Nanobody designs against ribosomal protein uS9

The binder covered a surface of small ribosomal subunit protein uS9, from the TACK group of archaea, where two helical segments met the amino terminus and neighbouring strand and loop residues. This surface mixed hydrophobic side chains with polar and charged ones. All structures and outcomes came from computational prediction, and none was measured in an experiment.

Target sequence: MVDVIVSGKRKTAVARAIIREGVGRVVYNGYPIEAYPNEQAKQRIMEPLNIIPEKLRNQVDIFINARGGGFMGQADAARMAIGLGLVKYTGSDEIKRILTEYDRTILSGDPRRKEPKKFGGPGARRRFQKSYR

Starting nanobody, 118 residues: EVQLVESGGGLVQPGGSLTLSCAASGSNISRSRTAWYRQAPGKKRELVAGIVGRDFTSYADSVKGRFTISRDNAKNSVYLQMNSLRAEDTAVYYCAVGNVSSTEFKHWGQGTLVTVSS

The predicted pose of the binder on its target:
């Protein structure tokens, strides 16, 4: 039995996926994906699974552990790991095309989301209060 | 040592059919990614069909609906059923086997010639 092991990343979140021959089981952070409580993360993770042929989905098991970052960053990292793993498992340009046509960021990440965010701070304003002392 | 032996090539008229066979030894193809490639003179080798896992198959757009890949794990063999053949299907057809944990096929047969001509 051959395991495919891949990683995905989004900001500081990292996900590791194991893909092997199976019966369509998907486990995310210890939950069967169907029972995962956060619906928004669940839907994000399932995007690559919903667009690939059912024949492929129903013959693989996928186990994902995601850590770091925020809740949706982990979901994005897992989505990427699943997509990369399915392409590697199949070796199929058709699967790669299906995923890329749906959303290219599944396989390559989102450049707009790699930038650290936290502006709005006053960092560039100097000059105000020193006048009195 | 892994060996792959293709057979079943030949001359066929347009619209005809052929079945290619690939017998493998030294490797268990049920645990492998297996594919048929073809190469026409002066062209790059191109993927025709692949099979992996229990029964996931994939096809080049140019052959979808006309070609069918299959695998017989008991005979350690893979097959390509080619129907509705066209002149552009003329090529040497190669069987390839690789591990799904690798991005490349490591083992190739010597090829079998298919000529589609009236």
């Amino acid at each position: 039995m051959v395991d495919v092991i891949v990683s995905g990343k989004r900001k500081t979140a990292v996900a590791r996926a194991i893909i092997r021959e199976g019966v369509g089981r998907v486990v995310y952070n210890g939950y069967p994906i169907e029972a995962y409580p956060n619906e928004q993360a669940k839907q994000r993770i399932m995007e690559p699974l919903n667009i690939i042929p059912e024949k492929l989905r129903n013959q693989v098991d996928i186990f994902i552990n995601a850590r770091g970052g925020g809740f949706m960053g982990q979901a994005d990292a897992a989505r990427m790991a699943i997509g990369l793993g399915l392409v590697k498992y199949t070796g199929s340009d058709e699967i790669k095309r299906i995923l890329t046509e749906y959303d290219r960021t599944i396989l390559s990440g989102d450049p707009r989301r790699k930038e650290p965010k936290k502006f709005g701070g006053p960092g560039a304003r100097r000059r105000f209060q020193k006048s009195y002392r | 040592e892994v060996q792959l032996v293709e057979s079943g090539g030949g001359l066929v008229q347009p619209g005809g059919s052929l079945t290619l066979s690939c017998a493998a030894s030294g490797s268990n193809i049920s645990r492998s990614r297996t594919a048929w490639y073809r190469q026409a003179p002066g062209k790059k080798r191109e993927l025709v069909a692949g099979i992996v896992g229990r029964d996931f198959t994939s096809y080049a757009d140019s052959v979808k609906g006309r070609f069918t890949i299959s695998r017989d794990n008991a005979k350690n063999s893979v097959y390509l059923q080619m129907n509705s053949l066209r002149a552009e299907d003329t090529a040497v057809y190669y069987c390839a086997v690789g591990n799904v944990s690798s991005t490349e096929f490591k083992h190739w047969g010597q090829g079998t010639l298919v000529t589609v001509s009236s």

Residues were numbered sequentially along each chain, not by an antibody scheme, and the nanobody's binding loops are called CDR1, CDR2 and CDR3. Each candidate was made from the baseline, the best design so far, and compared with it.

The first candidate changed binder arginine 31 to tryptophan, valine 52 to isoleucine and tyrosine 59 to arginine. Arg31 in CDR1 had grazed target Met1 and Val2. In CDR2, Val52 had rested on target Tyr89, while Tyr59 had no stable contact. The candidate ranked worse. It could not be placed reliably on the target, leaving the cause open.

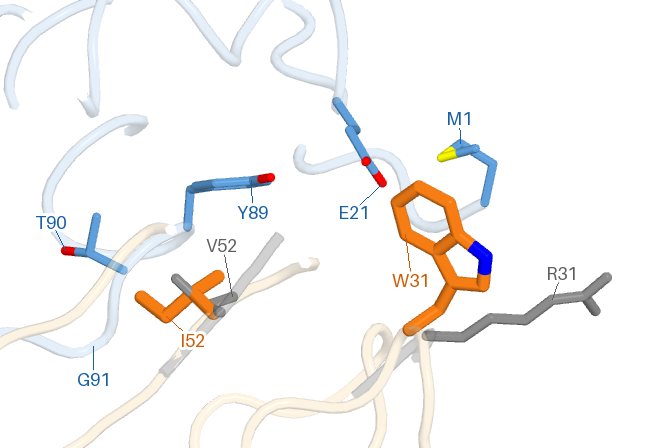
Arginine 31 to tryptophan and valine 52 to isoleucine, overlaid on the earlier pose near target Met1, Glu21 and Tyr89, with old side chains gray, new ones orange and target residues blue. Dashes in these pictures mark polar contacts in a single prediction; the discussion ignores those that don't recur across predictions.

Next came binder phenylalanine 56 to threonine and asparagine 99 to histidine. Phe56 in CDR2 had packed against target Leu56, Thr90 and Ile95, and Asn99 in CDR3 had brushed target Val2. The modelled interaction got weaker, and no dependable pose emerged. A small, polar threonine may have covered the largely hydrophobic patch less well than a phenyl ring.

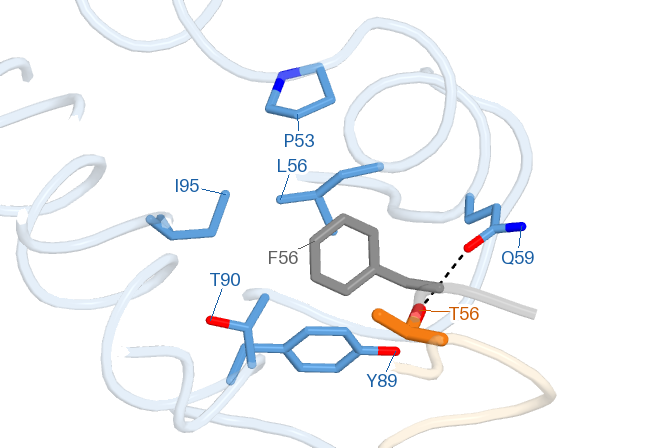
Phenylalanine 56 to threonine, with target Leu56, Thr90 and Ile95.

Binder arginine 31 to phenylalanine and asparagine 99 to leucine replaced residues that had lightly touched the target's amino terminus. The pair was expected to hurt. Placement became uncertain, and such marginal original contacts did not explain why.

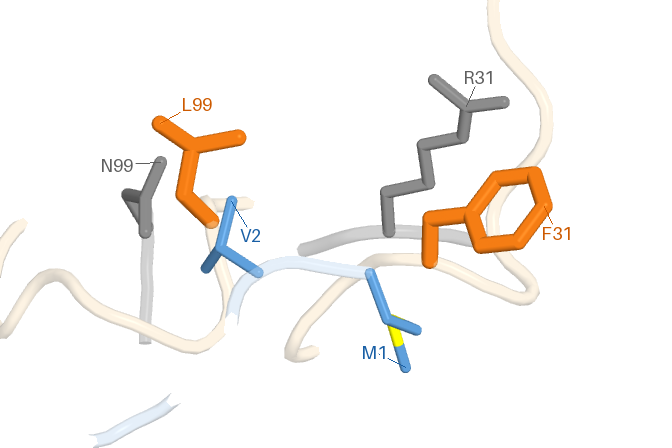
Arginine 31 to phenylalanine and asparagine 99 to leucine, with target Met1 and Val2.

In CDR2, aspartate 55 to asparagine accompanied phenylalanine 56 to leucine. Asp55 had hydrogen-bonded to target Gln59 and, through its own backbone, to target Lys55, while Phe56 covered the hydrophobic patch. This candidate ranked worse and had no reliable pose. Both changes were conservative, but losing a negative charge beside a lysine, or an aromatic surface, could have mattered.

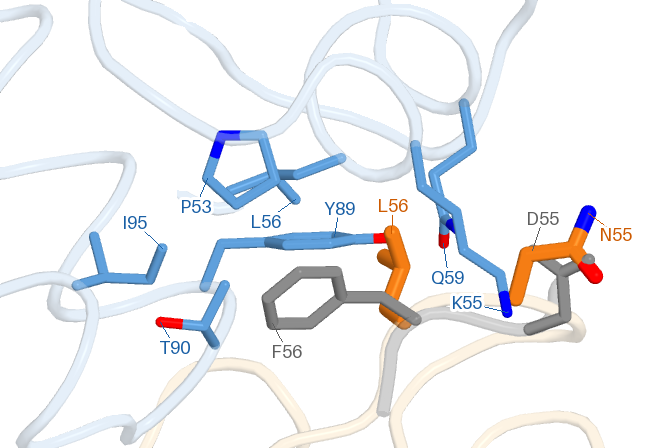
Aspartate 55 to asparagine and phenylalanine 56 to leucine, overlaid on the earlier pose near target Lys55, Leu56 and Gln59.

Another candidate combined binder serine 58 to threonine with valine 100 to proline. Ser58 in CDR2 had only just reached target Ser92, whereas Val100 in CDR3 had lain against target Val2 and Val4. The modelled interaction got stronger, and both changes entered the baseline. Thr58 packed against target Ser92 and hydrogen-bonded to it, while Pro100 merely skimmed target Met1 and Val2. Threonine's added methyl group may have improved the fit, and proline may have stiffened its loop, but the effects were not separated.

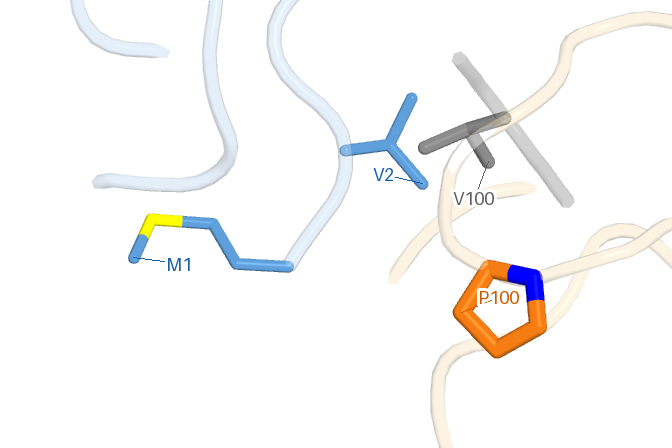
Valine 100 to proline near target Met1 and Val2, with the old binder overlaid on the new pose.

Binder glycine 53 to leucine, threonine 103 to aspartate and phenylalanine 105 to methionine followed. Gly53 in CDR2 had grazed target Gln59 and Tyr89. In CDR3, Thr103 had leaned on target Lys88, and Phe105 had no lasting contact. Ranking far better, this candidate became the baseline. Leu53 nestled against target Glu21, Gln59, Val60 and Tyr89, whereas Asp103 hardly touched Lys88 and Met105 found no steady partner. Elsewhere, binder Pro100 settled onto target Val2 and Tyr89, and the backbone of binder Ser101 hydrogen-bonded to target Lys88. Leucine plausibly filled space that glycine had left empty, although it was not tested alone.

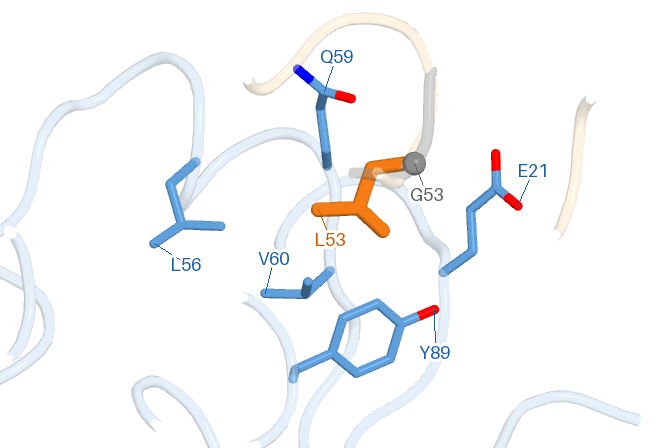
Glycine 53 to leucine, with target Glu21, Gln59, Val60 and Tyr89.

Binder leucine 53 to arginine was then paired with phenylalanine 56 to asparagine. Leu53 had occupied the site around target Val60 and Tyr89, and Phe56 the patch around target Leu56. The modelled interaction became much weaker, with no trustworthy pose. Charged or polar groups were probably poor substitutes for this nonpolar packing.

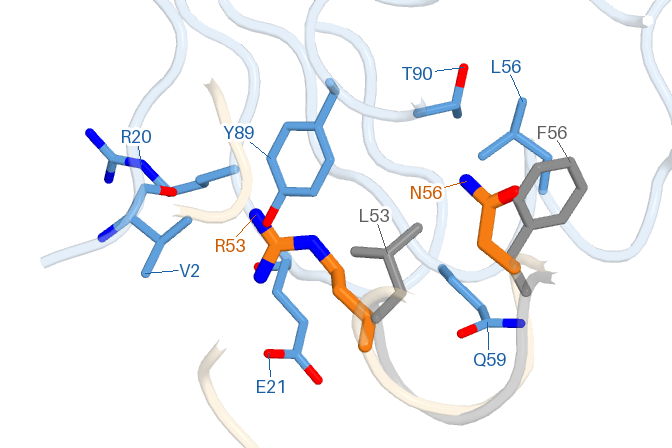
Leucine 53 to arginine and phenylalanine 56 to asparagine, overlaid on the earlier pose near target Glu21, Leu56 and Tyr89.

The next changes were binder threonine 58 to tyrosine and asparagine 99 to alanine. Thr58 had hydrogen-bonded to target Ser92, and Asn99 had brushed target Val2. Together they were expected to hurt greatly. New contacts could not be assigned, but tyrosine may have been too large for a site that accommodated serine and threonine.

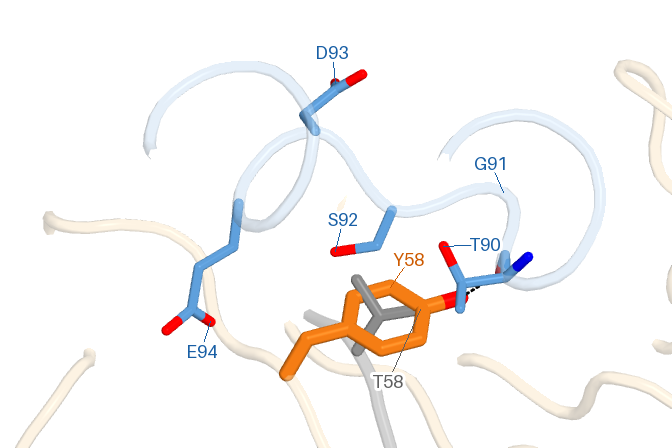
Threonine 58 to tyrosine, with target residues Thr90 to Glu94.

One candidate joined binder arginine 31 to leucine with arginine 54 to threonine. Arg31 had skimmed target Val2. Arg54 in CDR2 had hydrogen-bonded to the backbones of target Gly22 and Asn58, and held target Gln59 by packing and a hydrogen bond from its own backbone. The result ranked far worse and could not be positioned with confidence. Threonine presumably lacked arginine's reach.

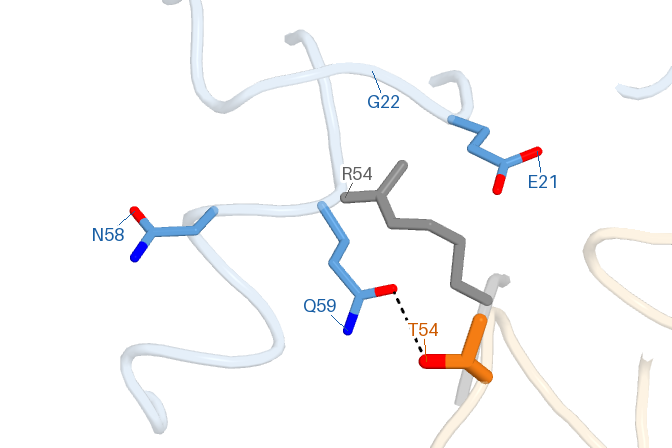
Arginine 54 to threonine, with target Glu21, Gly22, Asn58 and Gln59.

Binder threonine 58 to histidine and asparagine 99 to aspartate altered the hydrogen-bond partner of target Ser92 and a faint contact with target Val2. A much weaker modelled interaction resulted, and the pose was unresolved. Like tyrosine, histidine can form hydrogen bonds, but its ring may have fitted poorly here.

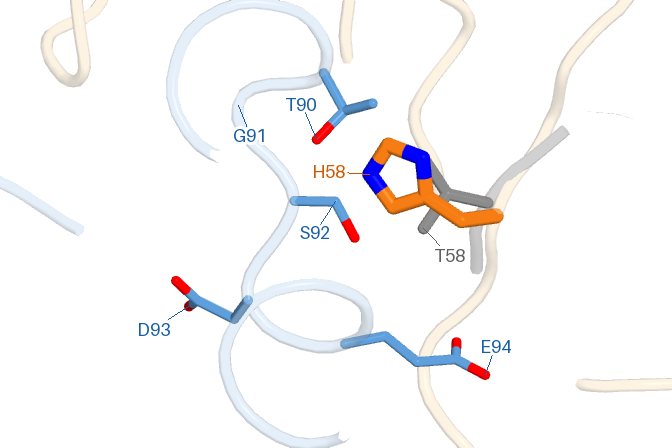
Threonine 58 to histidine, with target Gly91, Ser92 and Asp93.

Binder valine 52 to tryptophan came with asparagine 99 to isoleucine. Val52 had sat against target Tyr89, with Asn99 just reaching target Val2. This combination ranked far worse and gave no dependable arrangement. Both larger residues tried at position 52 appeared in poorer candidates, suggesting limited room, though neither came alone.

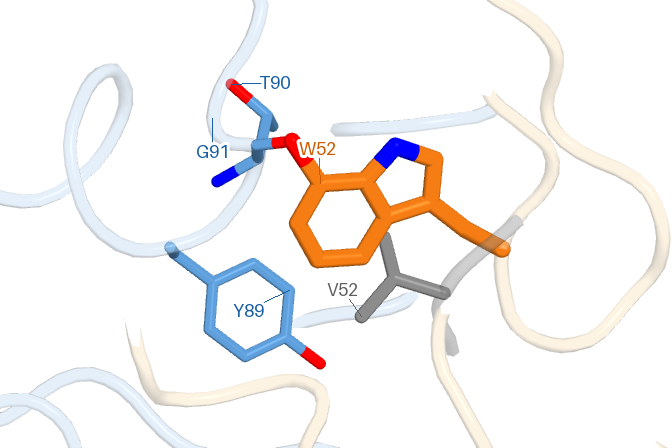
Valine 52 to tryptophan, with target Tyr89, Thr90 and Gly91.

Adjacent binder residues were changed next, arginine 54 to leucine and aspartate 55 to threonine. Arg54 had hydrogen-bonded to target Gly22, Asn58 and Gln59, while Asp55 had bonded to Gln59 and formed a salt bridge with target Lys55. The changes were expected to hurt severely. No reliable pose remained, possibly because leucine's side chain cannot hydrogen-bond and threonine offers lysine no opposite charge.

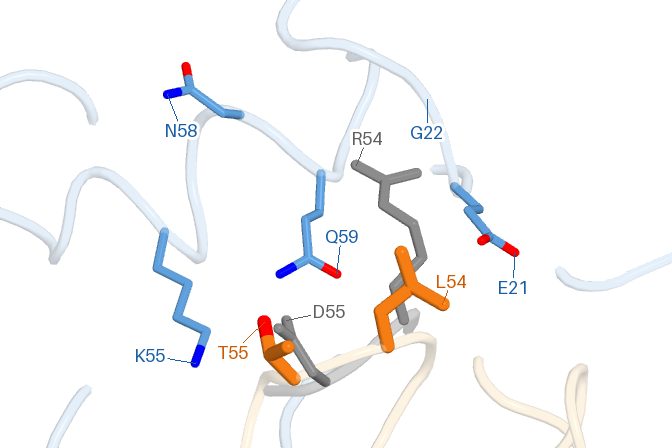
Arginine 54 to leucine and aspartate 55 to threonine, overlaid on the earlier pose near target Gly22, Lys55 and Gln59.

Within CDR3, asparagine 99 to aspartate was combined with serine 101 to asparagine. Asn99 had grazed target Val2, and the Ser101 backbone had hydrogen-bonded to target Lys88. The modelled interaction got far weaker. Asp99 had no stable contact, Asn101 only brushed target Val2, Asp3 and Val4, and binder Asp55 lost its packing against target Lys55. That loss in another loop suggested that the binder had shifted.

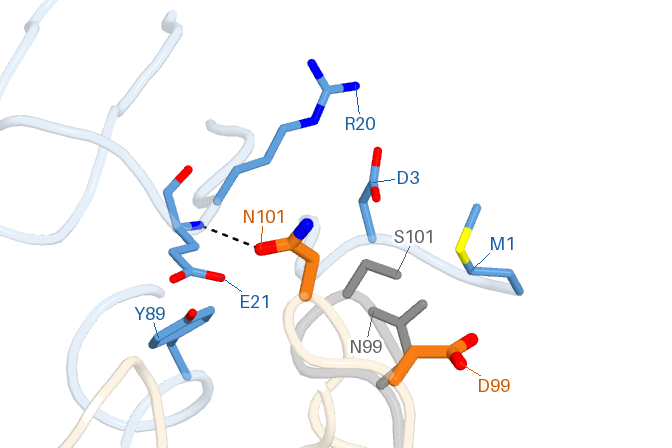
Asparagine 99 to aspartate and serine 101 to asparagine near target Met1, Asp3 and Tyr89, with the old binder overlaid on the new pose.

A further candidate carried binder arginine 54 to asparagine and phenylalanine 56 to glutamine. Arg54 had engaged target Gly22, Asn58 and Gln59, and Phe56 had covered target Leu56, Thr90 and Ile95. It ranked far worse, with its placement uncertain. The amides probably reproduced neither arginine's length nor phenylalanine's nonpolar face.

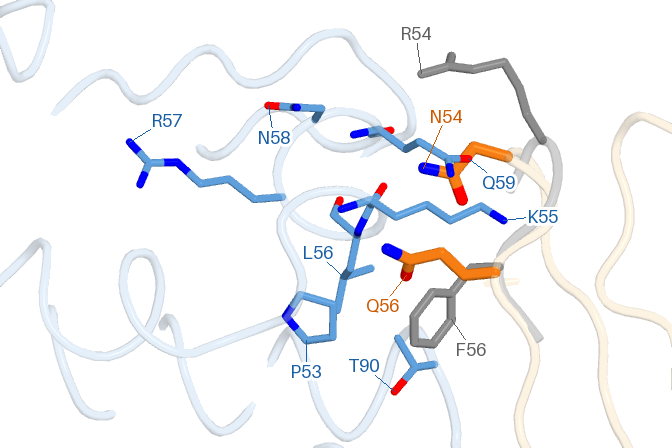
Arginine 54 to asparagine and phenylalanine 56 to glutamine, overlaid on the earlier pose near target Leu56, Asn58 and Gln59.

In CDR1, serine 32 to glycine and threonine 34 to asparagine replaced residues with no steady hold on the target. The pair was expected to help and was carried into the baseline. Neither new residue made a stable target contact, so direct contacts did not explain the gain. The loop may have adjusted, since neighbouring binder Arg31 now formed a salt bridge with target Glu21.

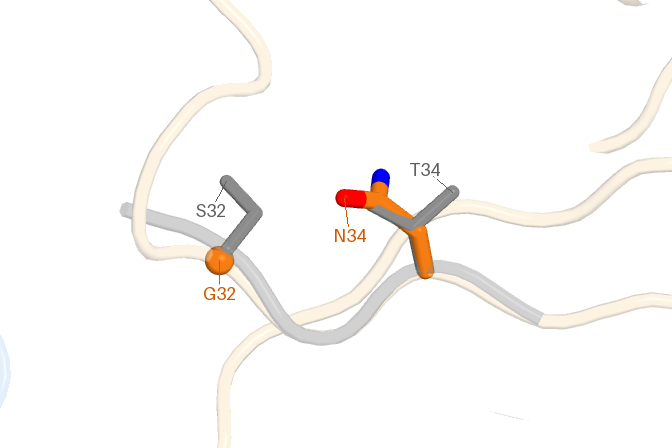
Serine 32 to glycine and threonine 34 to asparagine, with no target residue close enough to draw.

Binder aspartate 55 to tyrosine was tried with asparagine 99 to serine. Asp55 had paired with target Lys55 and hydrogen-bonded to target Gln59, and Asn99 by now packed against target Val2. The modelled interaction weakened sharply, leaving no clear pose. As with the other replacements of Asp55, the missing negative charge was a plausible contributor.

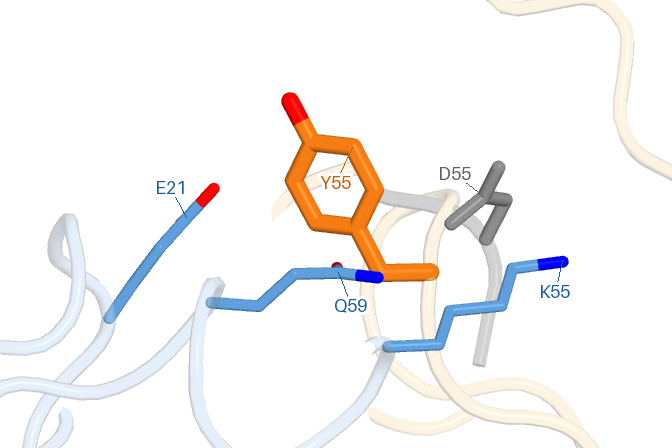
Aspartate 55 to tyrosine, overlaid on the earlier pose near target Glu21, Lys55 and Gln59.

Binder arginine 54 to tyrosine and asparagine 99 to valine replaced residues that had rested on target Gln59 and Val2, respectively, with the Arg54 backbone also bonding to Gln59. The candidate ranked far worse, and its contacts could not be established. A rigid ring may have been unable to lie along Gln59 as flexible arginine did.

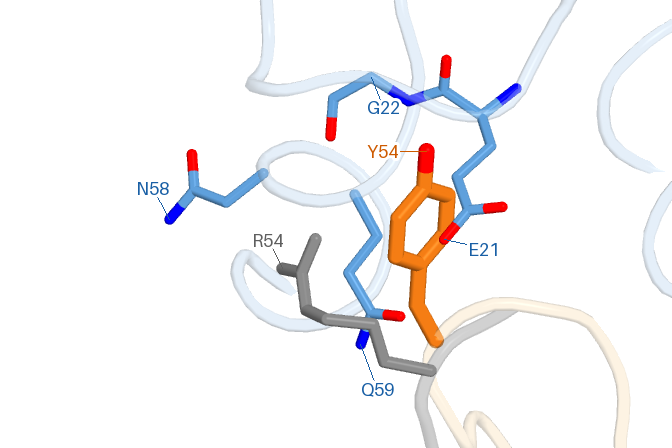
Arginine 54 to tyrosine, overlaid on the earlier pose near target Glu21, Asn58 and Gln59.

Another candidate changed binder arginine 31 to serine, arginine 54 to lysine and phenylalanine 56 to glycine. Arg31 had formed the salt bridge to target Glu21, Arg54 had held target Gln59, and Phe56 had covered the hydrophobic patch. These changes were expected to hurt substantially, and no convincing pose was found. Lysine kept the charge at position 54, but losing the salt bridge, the phenyl ring or arginine's shape could each have contributed.

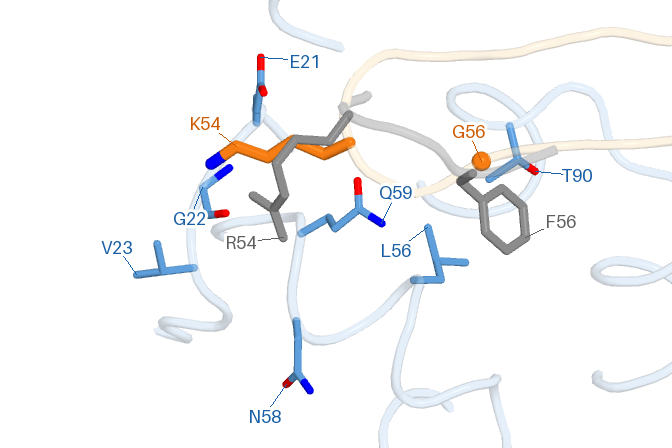
Arginine 54 to lysine and phenylalanine 56 to glycine, overlaid on the earlier pose near target Glu21, Leu56 and Gln59.

The best design overall was the baseline established by the changes at positions 32 and 34: EVQLVESGGGLVQPGGSLTLSCAASGSNISRGRNAWYRQAPGKKRELVAGIVLRDFTTYADSVKGRFTISRDNAKNSVYLQMNSLRAEDTAVYYCAVGNPSSDEMKHWGQGTLVTVSS

It carried serine 32 to glycine, threonine 34 to asparagine, glycine 53 to leucine, serine 58 to threonine, valine 100 to proline, threonine 103 to aspartate and phenylalanine 105 to methionine. It ranked far better than the start, and its interface was predicted with moderate confidence.

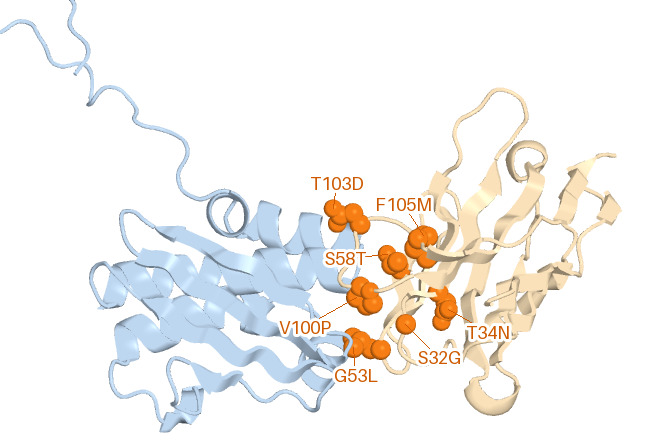
The whole final complex, with the target pale blue, the binder pale orange and side chains that differ from the start as orange spheres.

The predictions favored an interface centred on CDR2. Its nonpolar core was a compact binder Val52 on target Tyr89, an aliphatic Leu53 reaching target Val60 and Tyr89, and an aromatic Phe56 over target Leu56, Thr90 and Ile95. Around that core they favored a long binder Arg54 along target Gln59, an acidic Asp55 beside target Lys55, and a small, hydroxyl-bearing Thr58 at target Ser92. Binder Arg31 and framework residues Asp61 and Lys64 supplied opposite charges to target Glu21, Arg97 and Glu94, respectively. Binder Asn99 and Pro100 covered target Val2, while binder Arg33 and Ser101 added hydrogen bonds around target Lys88.

Because changes always came in groups, each positional preference remained an inference. On that basis, the predictions favored keeping binder Arg31, Arg54, Asp55, Phe56, Asn99 and Ser101, and avoiding extra bulk at position 52, a positive charge at 53, smaller or polar side chains at 56, and rings at 58.